Target, a bacterial thiamine-binding protein domain-containing protein: MMVEFSILPLGKDAHLSKYIAEAVKIVHASGIEYRLTPMGTLLVGEWEPVMAIVRQCHEAVRAQSDRVMTRIKIDDVKAAEKMPEDKIASVEKLLGFQVRK

Starting design, an 87-residue minibinder: GSVFVSIELKKDEDGEPYYEYVFQITVMEGGKEVTDEIVVENGVSVPPERVLGAVLDWLADRLSPEMRARMREKFNEELAAVRARHN

The predicted pose of the binder on its target:
């Protein structure tokens, strides 16, 4: 499954890049498959490991902010599609030709 | 402490249905209010109780037994309401 998440500290201390860097350190150290996106951080894995990592990131930001919003988007359309490239490959299989990348 | 739950059934840009869950708690820690807000968007194939279980686990350190029970109650009320609106 794929999960995209973002964590927003909502308050006076709005140093967003600091909090993003802290979350990315946690994700990187976990060894999970991930990618930074314009909308957040994309994780690929099983439900329990993915949710545990998002929790750790949320808690790390919460320790430094009185108000934290964590947004999680879960892509569960197909279990066989794990990465954006996998979704492209699935379309190419249906079409029978490769698309521009 | 306060507890808020909402559930909405939405469609993405491809017309695929998904749930949007909003969980919010506000508790007093060290004499000040601390707010956790968790927004979950997931496809309808993920059981709603699995979402609730994950959120309750995340907030375990901040939820009293009474708040946990109230969150479950509000979640069940919201889920029933959204199913009644969109069955």
């Amino acid at each position: 499954m794929m999960v995209e998440f973002s964590i927003l500290p909502l308050g006076k201390d709005a140093h967003l890049s600091k909090y993003i860097a802290e979350a990315v350190k946690i994700v990187h150290a976990s060894g999970i498959e991930y990618r930074l996106t314009p909308m957040g951080t994309l994780l690929v894995g099983e439900w329990e490991p993915v949710m545990a990592i998002v929790r750790q990131c949320h808690e790390a930001v919460r320790a430094q902010s009185d108000r934290v919003m964590t947004r999680i988007k879960i892509d569960d359309v197909k279990a066989a599609e794990k990465m954006p490239e996998d979704k492209i490959a699935s379309v190419e299989k249906l079409l029978g030709f490769q698309v521009r990348k | 402490g306060s507890v808020f739950v909402s559930i909405e059934l939405k469609k993405d840009e491809d017309g695929e249905p998904y749930y949007e869950y909003v969980f919010q708690i506000t508790v007093m820690e060290g004499g000040k209010e601390v707010t956790d807000e968790i927004v979950v968007e997931n496809g309808v194939s993920v059981p709603p109780e699995r979402v609730l279980g994950a959120v309750l686990d995340w907030l375990a350190d901040r939820l009293s037994p009474e708040m946990r029970a109230r969150m479950r109650e509000k979640f069940n009320e919201e889920l029933a309401a959204v199913r009644a609106r969109h069955n």

The site combines a target strand, Arg67 to Ile74, with a helix bearing Trp47, Met51, Arg55, His58 and Arg62. The binder's third strand pairs with that strand through backbone hydrogen bonds, while its first helix rests against the target helix. All structures and effects on binding described here come from computation, not experiment.

Each variant is built on and compared with the baseline, the best design so far. Residues belong to the binder unless marked as the target's.

What does Glu37Gln/Glu41Asn do to the pairing strand? Predicted binding is reduced. Both positions keep their backbone hydrogen bonds, and Gln37 still lies against target Met69. Position 41 trades a salt bridge with target Arg71 for contact with target Lys73. Removing negative charge beside this basic strand may contribute, but neither substitution is tested alone.

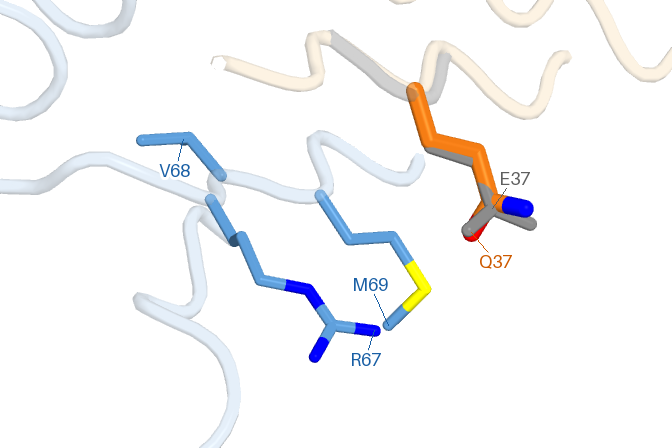
Glu37Gln beside target Arg67, Val68 and Met69, with the old side chain gray, the new one orange and target residues blue. Throughout, dashed lines are the polar contacts of just the one model drawn; the discussion ignores those that don't recur across predictions.

How does Lys32Arg/Glu41Arg, toward opposite ends of that strand, fare? The modelled interface deteriorates sharply. Arg32 retains the salt bridge to target Asp66, but Arg41 loses the one to target Arg71 and brings positive charge near target Lys73. The binder shifts, perhaps through repulsion, changing its backbone pairing and losing contacts at Val34, Asn42 and Val46.

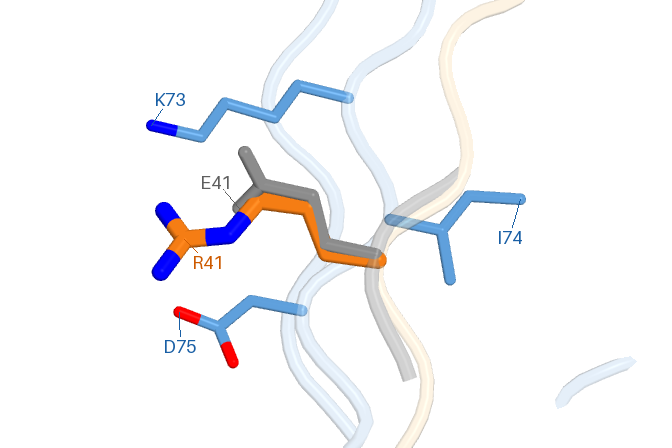
Glu41Arg near target Lys73, Ile74 and Asp75, with the old binder overlaid on the new pose.

What follows from Glu33Arg/Glu41Phe in the same strand? Predicted binding is about unchanged. Position 33 only grazes target Asp66 either way. Phe41 keeps the backbone pairing and leans on target Lys73, suggesting that the lost salt bridge to target Arg71 is not essential.

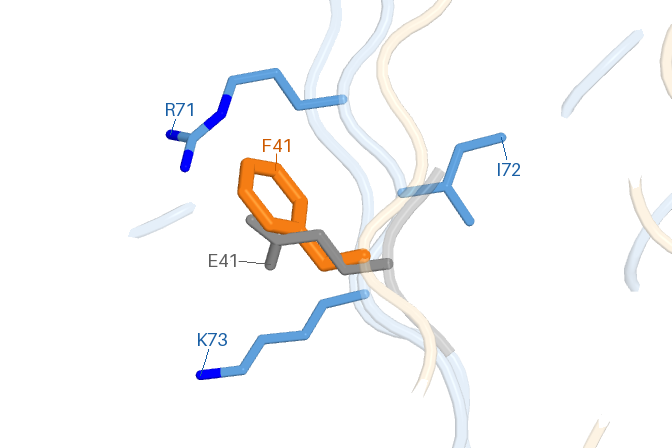
Glu41Phe with target Arg71, Ile72 and Lys73.

What happens with Asp36Glu/Arg62Trp, in strand and helix respectively? The pair is predicted to destabilize the complex greatly. Glu36 preserves the hydrogen bond to target His58 and the salt bridge to target Arg62. Trp62 still touches that arginine, now without charge repulsion, while Val34 leaves target Asp66. These contacts do not explain so large a loss.

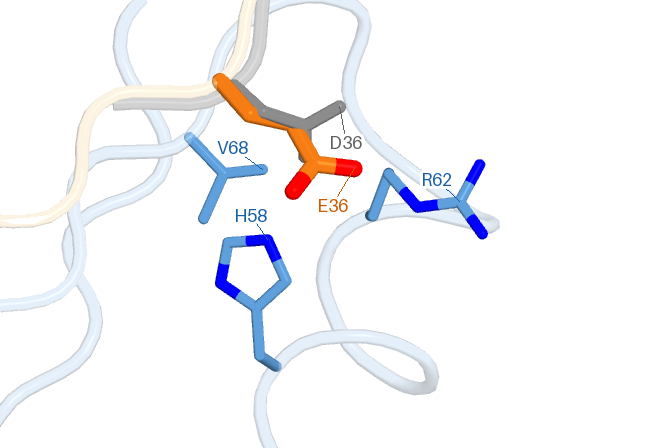
Asp36Glu among target His58, Arg62 and Val68.

How do the aromatics of Lys32Tyr/Leu59Trp affect the complex? Predicted binding is much reduced. Tyr32 cannot replace lysine's salt bridge to target Asp66, and helix position 59 has no lasting target contact before or after. Thr35 loses its backbone pairing and Asp36 its salt bridge, so this end of the strand appears to loosen.

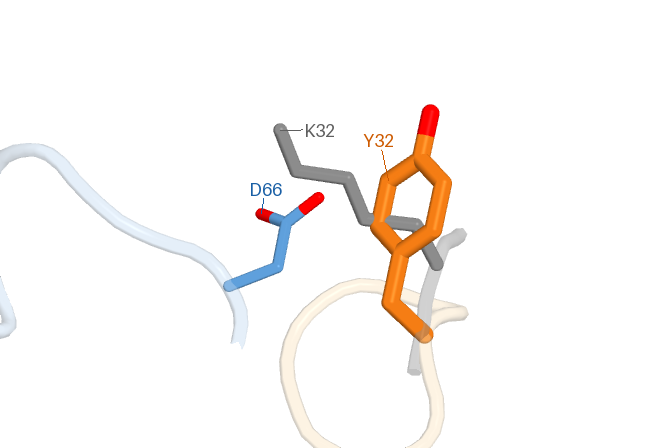
Lys32Tyr and target Asp66.

What is the effect of Glu37Arg/Ser45Asn, in the strand and the following loop? The modelled interface improves, and this variant becomes the baseline. Arg37 keeps the backbone bonds and the contact with target Met69, and its long side chain also reaches target Leu10. Asn45 gives up serine's hydrogen bond to target Asp76. Added packing may outweigh that loss, though the gain belongs to the pair.

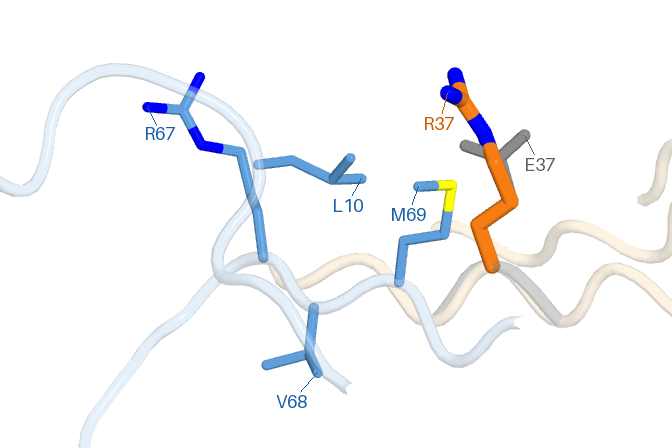
Glu37Arg alongside target Leu10, Arg67, Val68 and Met69.

Does Arg37Tyr/Val39Met, in mid-strand, make a difference? Predicted binding stays much the same. Tyr37 covers target Leu10 and Met69 as arginine does, and Met39 takes over valine's contacts with target Met69 and Arg71. Backbone pairing persists, while gains and losses elsewhere may cancel.

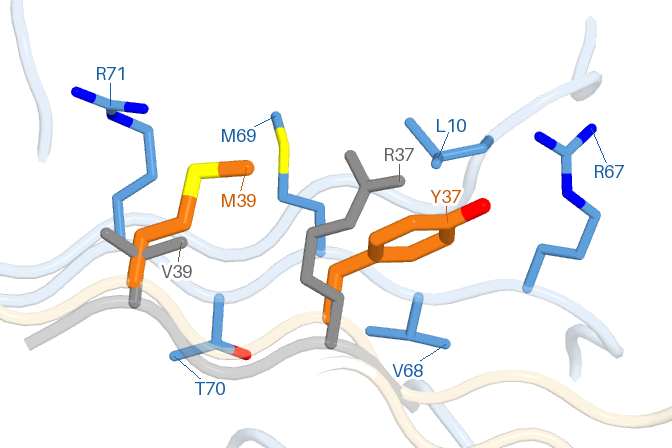
Arg37Tyr/Val39Met with target Leu10 and Arg67 through Arg71.

What comes of Gly43Trp/Arg50Tyr, at the strand's end and in the helix? The modelled interface deteriorates greatly. Trp43 gains contact with target Lys73 and a backbone bond to target Ile74. Tyr50 stays against target Trp47 but forfeits the salt bridge to target Glu48. Arg37 also leaves target Leu10, and Asn42 leaves target Ile74, so the added bulk may disturb the wider fit.

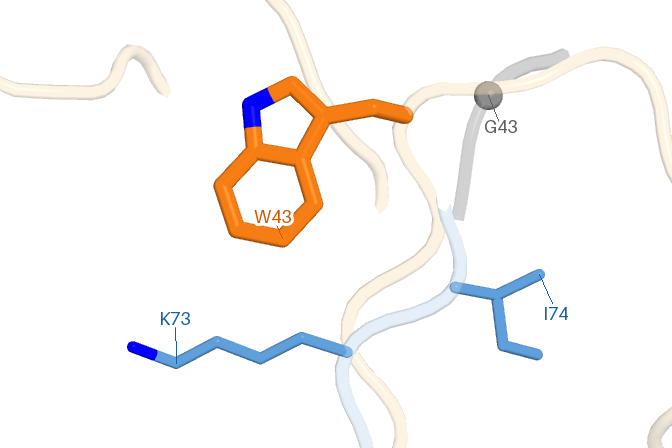
Gly43Trp next to target Lys73 and Ile74.

How does the complex respond to Lys32Asn/Arg62Trp? Predicted binding is strongly reduced. Strand position 32 loses its salt bridge to target Asp66, and helix position 62 loses the one it makes in this baseline to target Glu59. Neutral replacements plausibly leave these acidic residues less well partnered, although their separate costs are unknown.

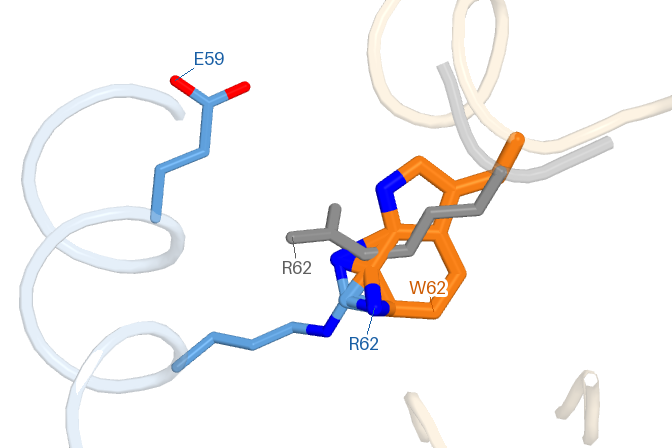
Binder Arg62Trp opposite target Glu59 and Arg62.

And Val40Ile/Arg50Tyr, again in strand and helix? The modelled interface holds about level. The larger Ile40 settles against target Ile72, which valine only brushes, while Tyr50 loses arginine's contacts with target Trp47 and Glu48. Closer hydrophobic packing and a new salt bridge from Glu20 to target Arg71 may compensate.

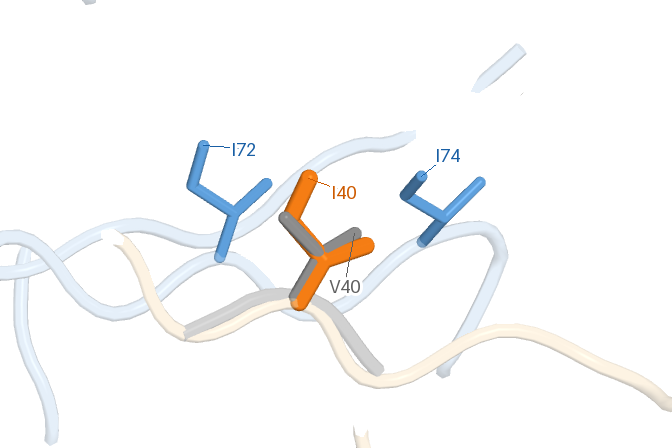
Val40Ile beside target Ile72 and Ile74.

What does Thr35Val/Asn45Ser change? Predicted binding is essentially unchanged. Valine resembles threonine in shape and keeps the strand's backbone bonds and its contact with target Arg67, so the hydroxyl seems dispensable. The restored loop serine only skims target Asp76.

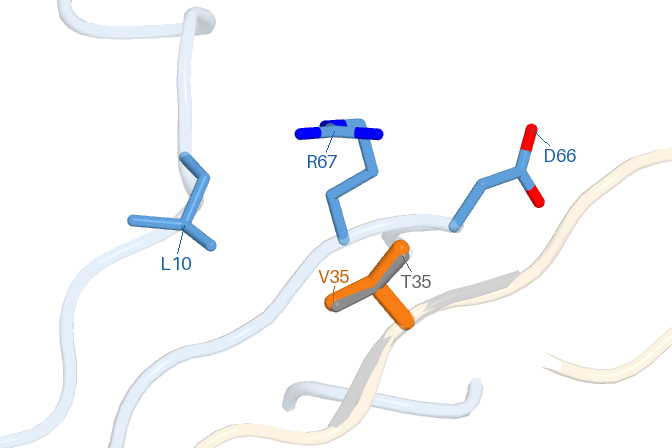
Thr35Val near target Leu10, Asp66 and Arg67.

What about Glu20Asp/Glu33Arg, in the second and third strands? This variant is predicted to destabilize the complex. The shorter Asp20 loses a faint contact with target Arg71, and position 33 remains marginal. Farther away, Asp61 loses its salt bridge to target Arg55, which may matter, but the local contacts explain little.

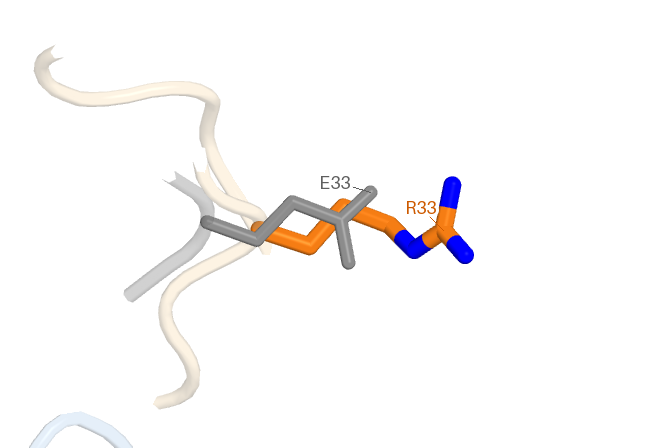
Glu33Arg, with no target residue near enough to draw.

Where does Ile38Thr/Val46Met leave the design? Predicted binding hardly moves. In the strand, Thr38 makes firmer contact with target Thr70, while in the loop Met46 abandons target Trp47 and scarcely reaches target Ile74. Target Arg62 switches its salt bridge from binder Asp36 to binder Asp61, consistent with an even trade.

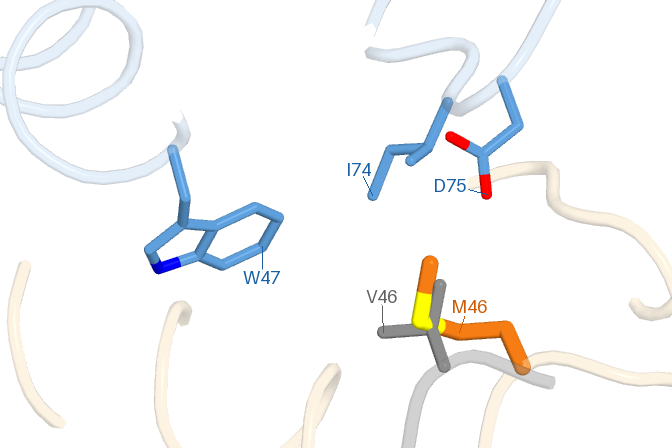
Val46Met with target Trp47, Ile74 and Asp75.

How does the strand pair Ile38His/Asn42Met perform? It is predicted to destabilize the complex severely. His38 meets target His58, whereas isoleucine lightly touches target Thr70 and Ile72. Met42 keeps contact with target Ile74 and adds target Trp47. These added contacts do not account for the loss, a reminder that touching more surface need not mean fitting it better.

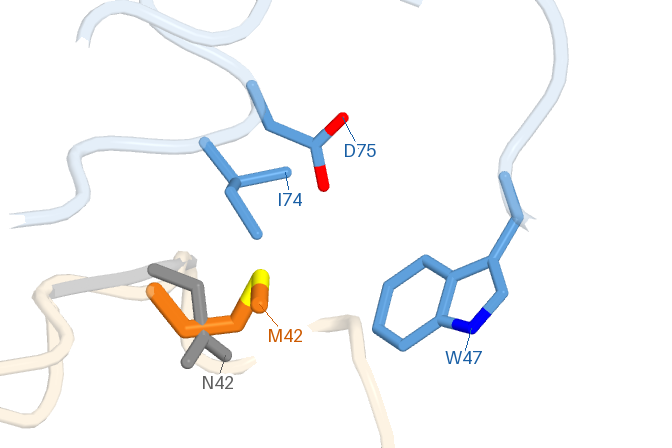
Asn42Met among target Trp47, Ile74 and Asp75.

What results from the smaller side chains of Asn42Ala/Trp58Ile? Predicted binding is improved, and both substitutions enter the baseline. Ala42 still touches target Ile74. In the helix, Ile58 rests against target Arg55 and His58, giving up tryptophan's contacts with target Met51, Val54, Thr70 and Ile72. Binder Ile38, Val40 and Ala54 now engage target Thr70, Ile72 and Met51 respectively, suggesting that less bulk lets neighbouring residues settle closer.

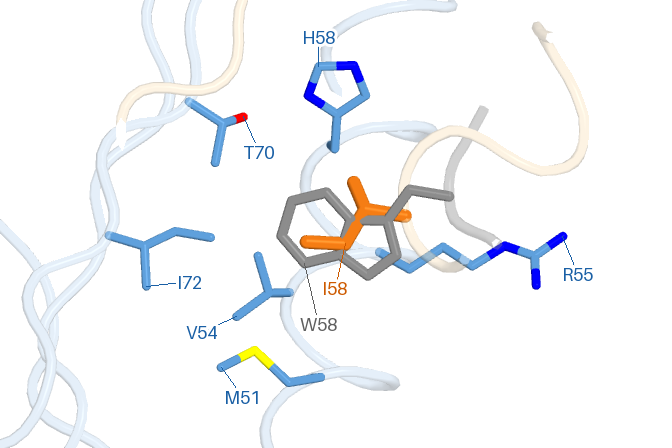
Trp58Ile with target Met51, Val54, Arg55, His58, Thr70 and Ile72.

Does Thr35Ile/Ala60Thr alter the picture? The modelled interface is about as favorable as before. Ile35 preserves the strand pairing and adds contact with target Leu10, while Val34 slips away from target Arg62. Helix position 60 remains at the fringe of target Arg55.

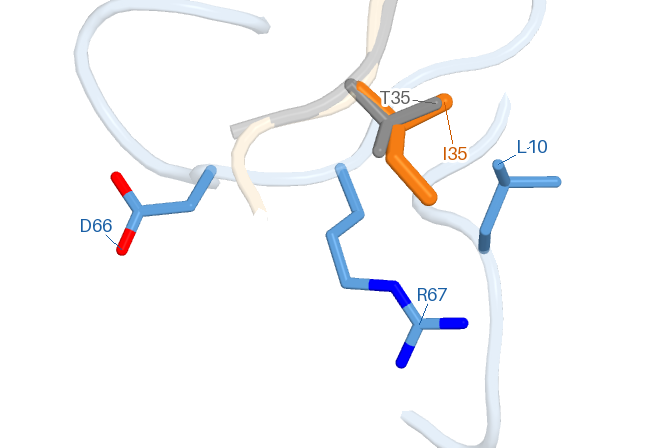
Thr35Ile beside target Leu10, Asp66 and Arg67.

How does Glu33Arg/Arg62Asn compare? Predicted binding is effectively unchanged. Position 33 again hardly engages the target. In the helix, Asn62 loses the salt bridge to target Glu59 but replaces repulsion from target Arg62 with a hydrogen bond, plausibly a balanced exchange.

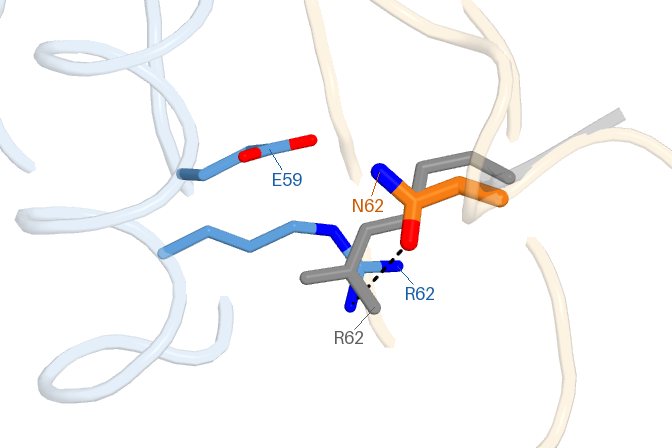
Binder Arg62Asn facing target Glu59 and Arg62.

What does Val34Ile/Val39Pro do within the strand? It leaves predicted binding about the same. Ile34 keeps contact with target Asp66 but not target Arg62. Proline has no amide hydrogen, and the backbone bond to target Thr70 disappears. The bond to target Ile72 and the packing against target Met69 and Arg71 survive, which may explain the tolerance.

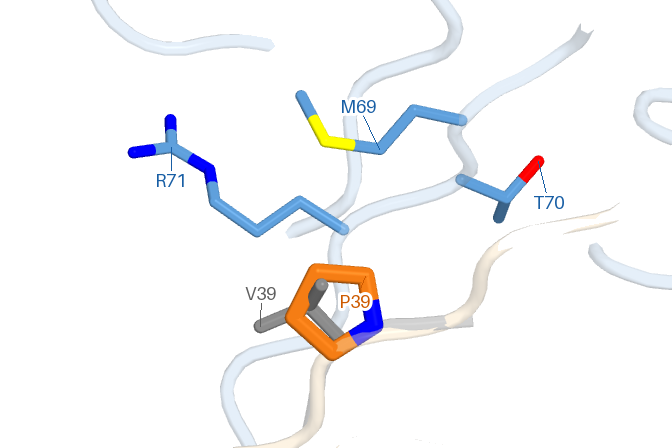
Val39Pro alongside target Met69, Thr70 and Arg71.

The best design overall carries Glu37Arg/Asn42Ala/Ser45Asn/Trp58Ile, and its predicted binding is greatly improved over the start, with a confidently modelled interface. Its sequence is: GSVFVSIELKKDEDGEPYYEYVFQITVMEGGKEVTDRIVVEAGVNVPPERVLGAVLDILADRLSPEMRARMREKFNEELAAVRARHN

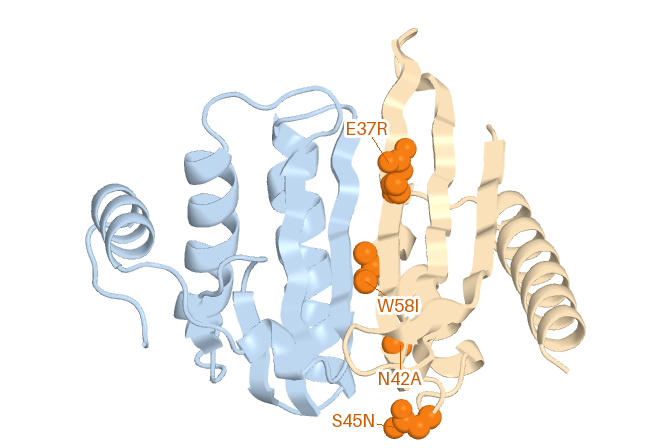
The whole final complex, with the target pale blue, the binder pale orange and side chains that differ from the start as orange spheres.

The predictions favor a binder whose positions 35, 37, 39 and 41 pair with the target backbone from Asp66 to Ile74. Several side chains are tolerated along this strand: a long or aromatic residue at 37 reaches target Leu10 and Met69, and a nonpolar one at 39 covers target Met69 and Arg71. Compact hydrophobic residues at 40, 42, 54 and 58 suit the surface where the target's strand and helix meet. Around them, the favored design pairs Lys32 with target Asp66, Asp36 with target Arg62 and Asp61 with target Arg55, while position 62 accepts arginine or asparagine.

The predictions argue against replacing Lys32, and against arginine at 41, tryptophan at 43 or 62, and His38 combined with Met42. Each warning comes from paired substitutions, so it marks a risk without establishing the effect of any single residue.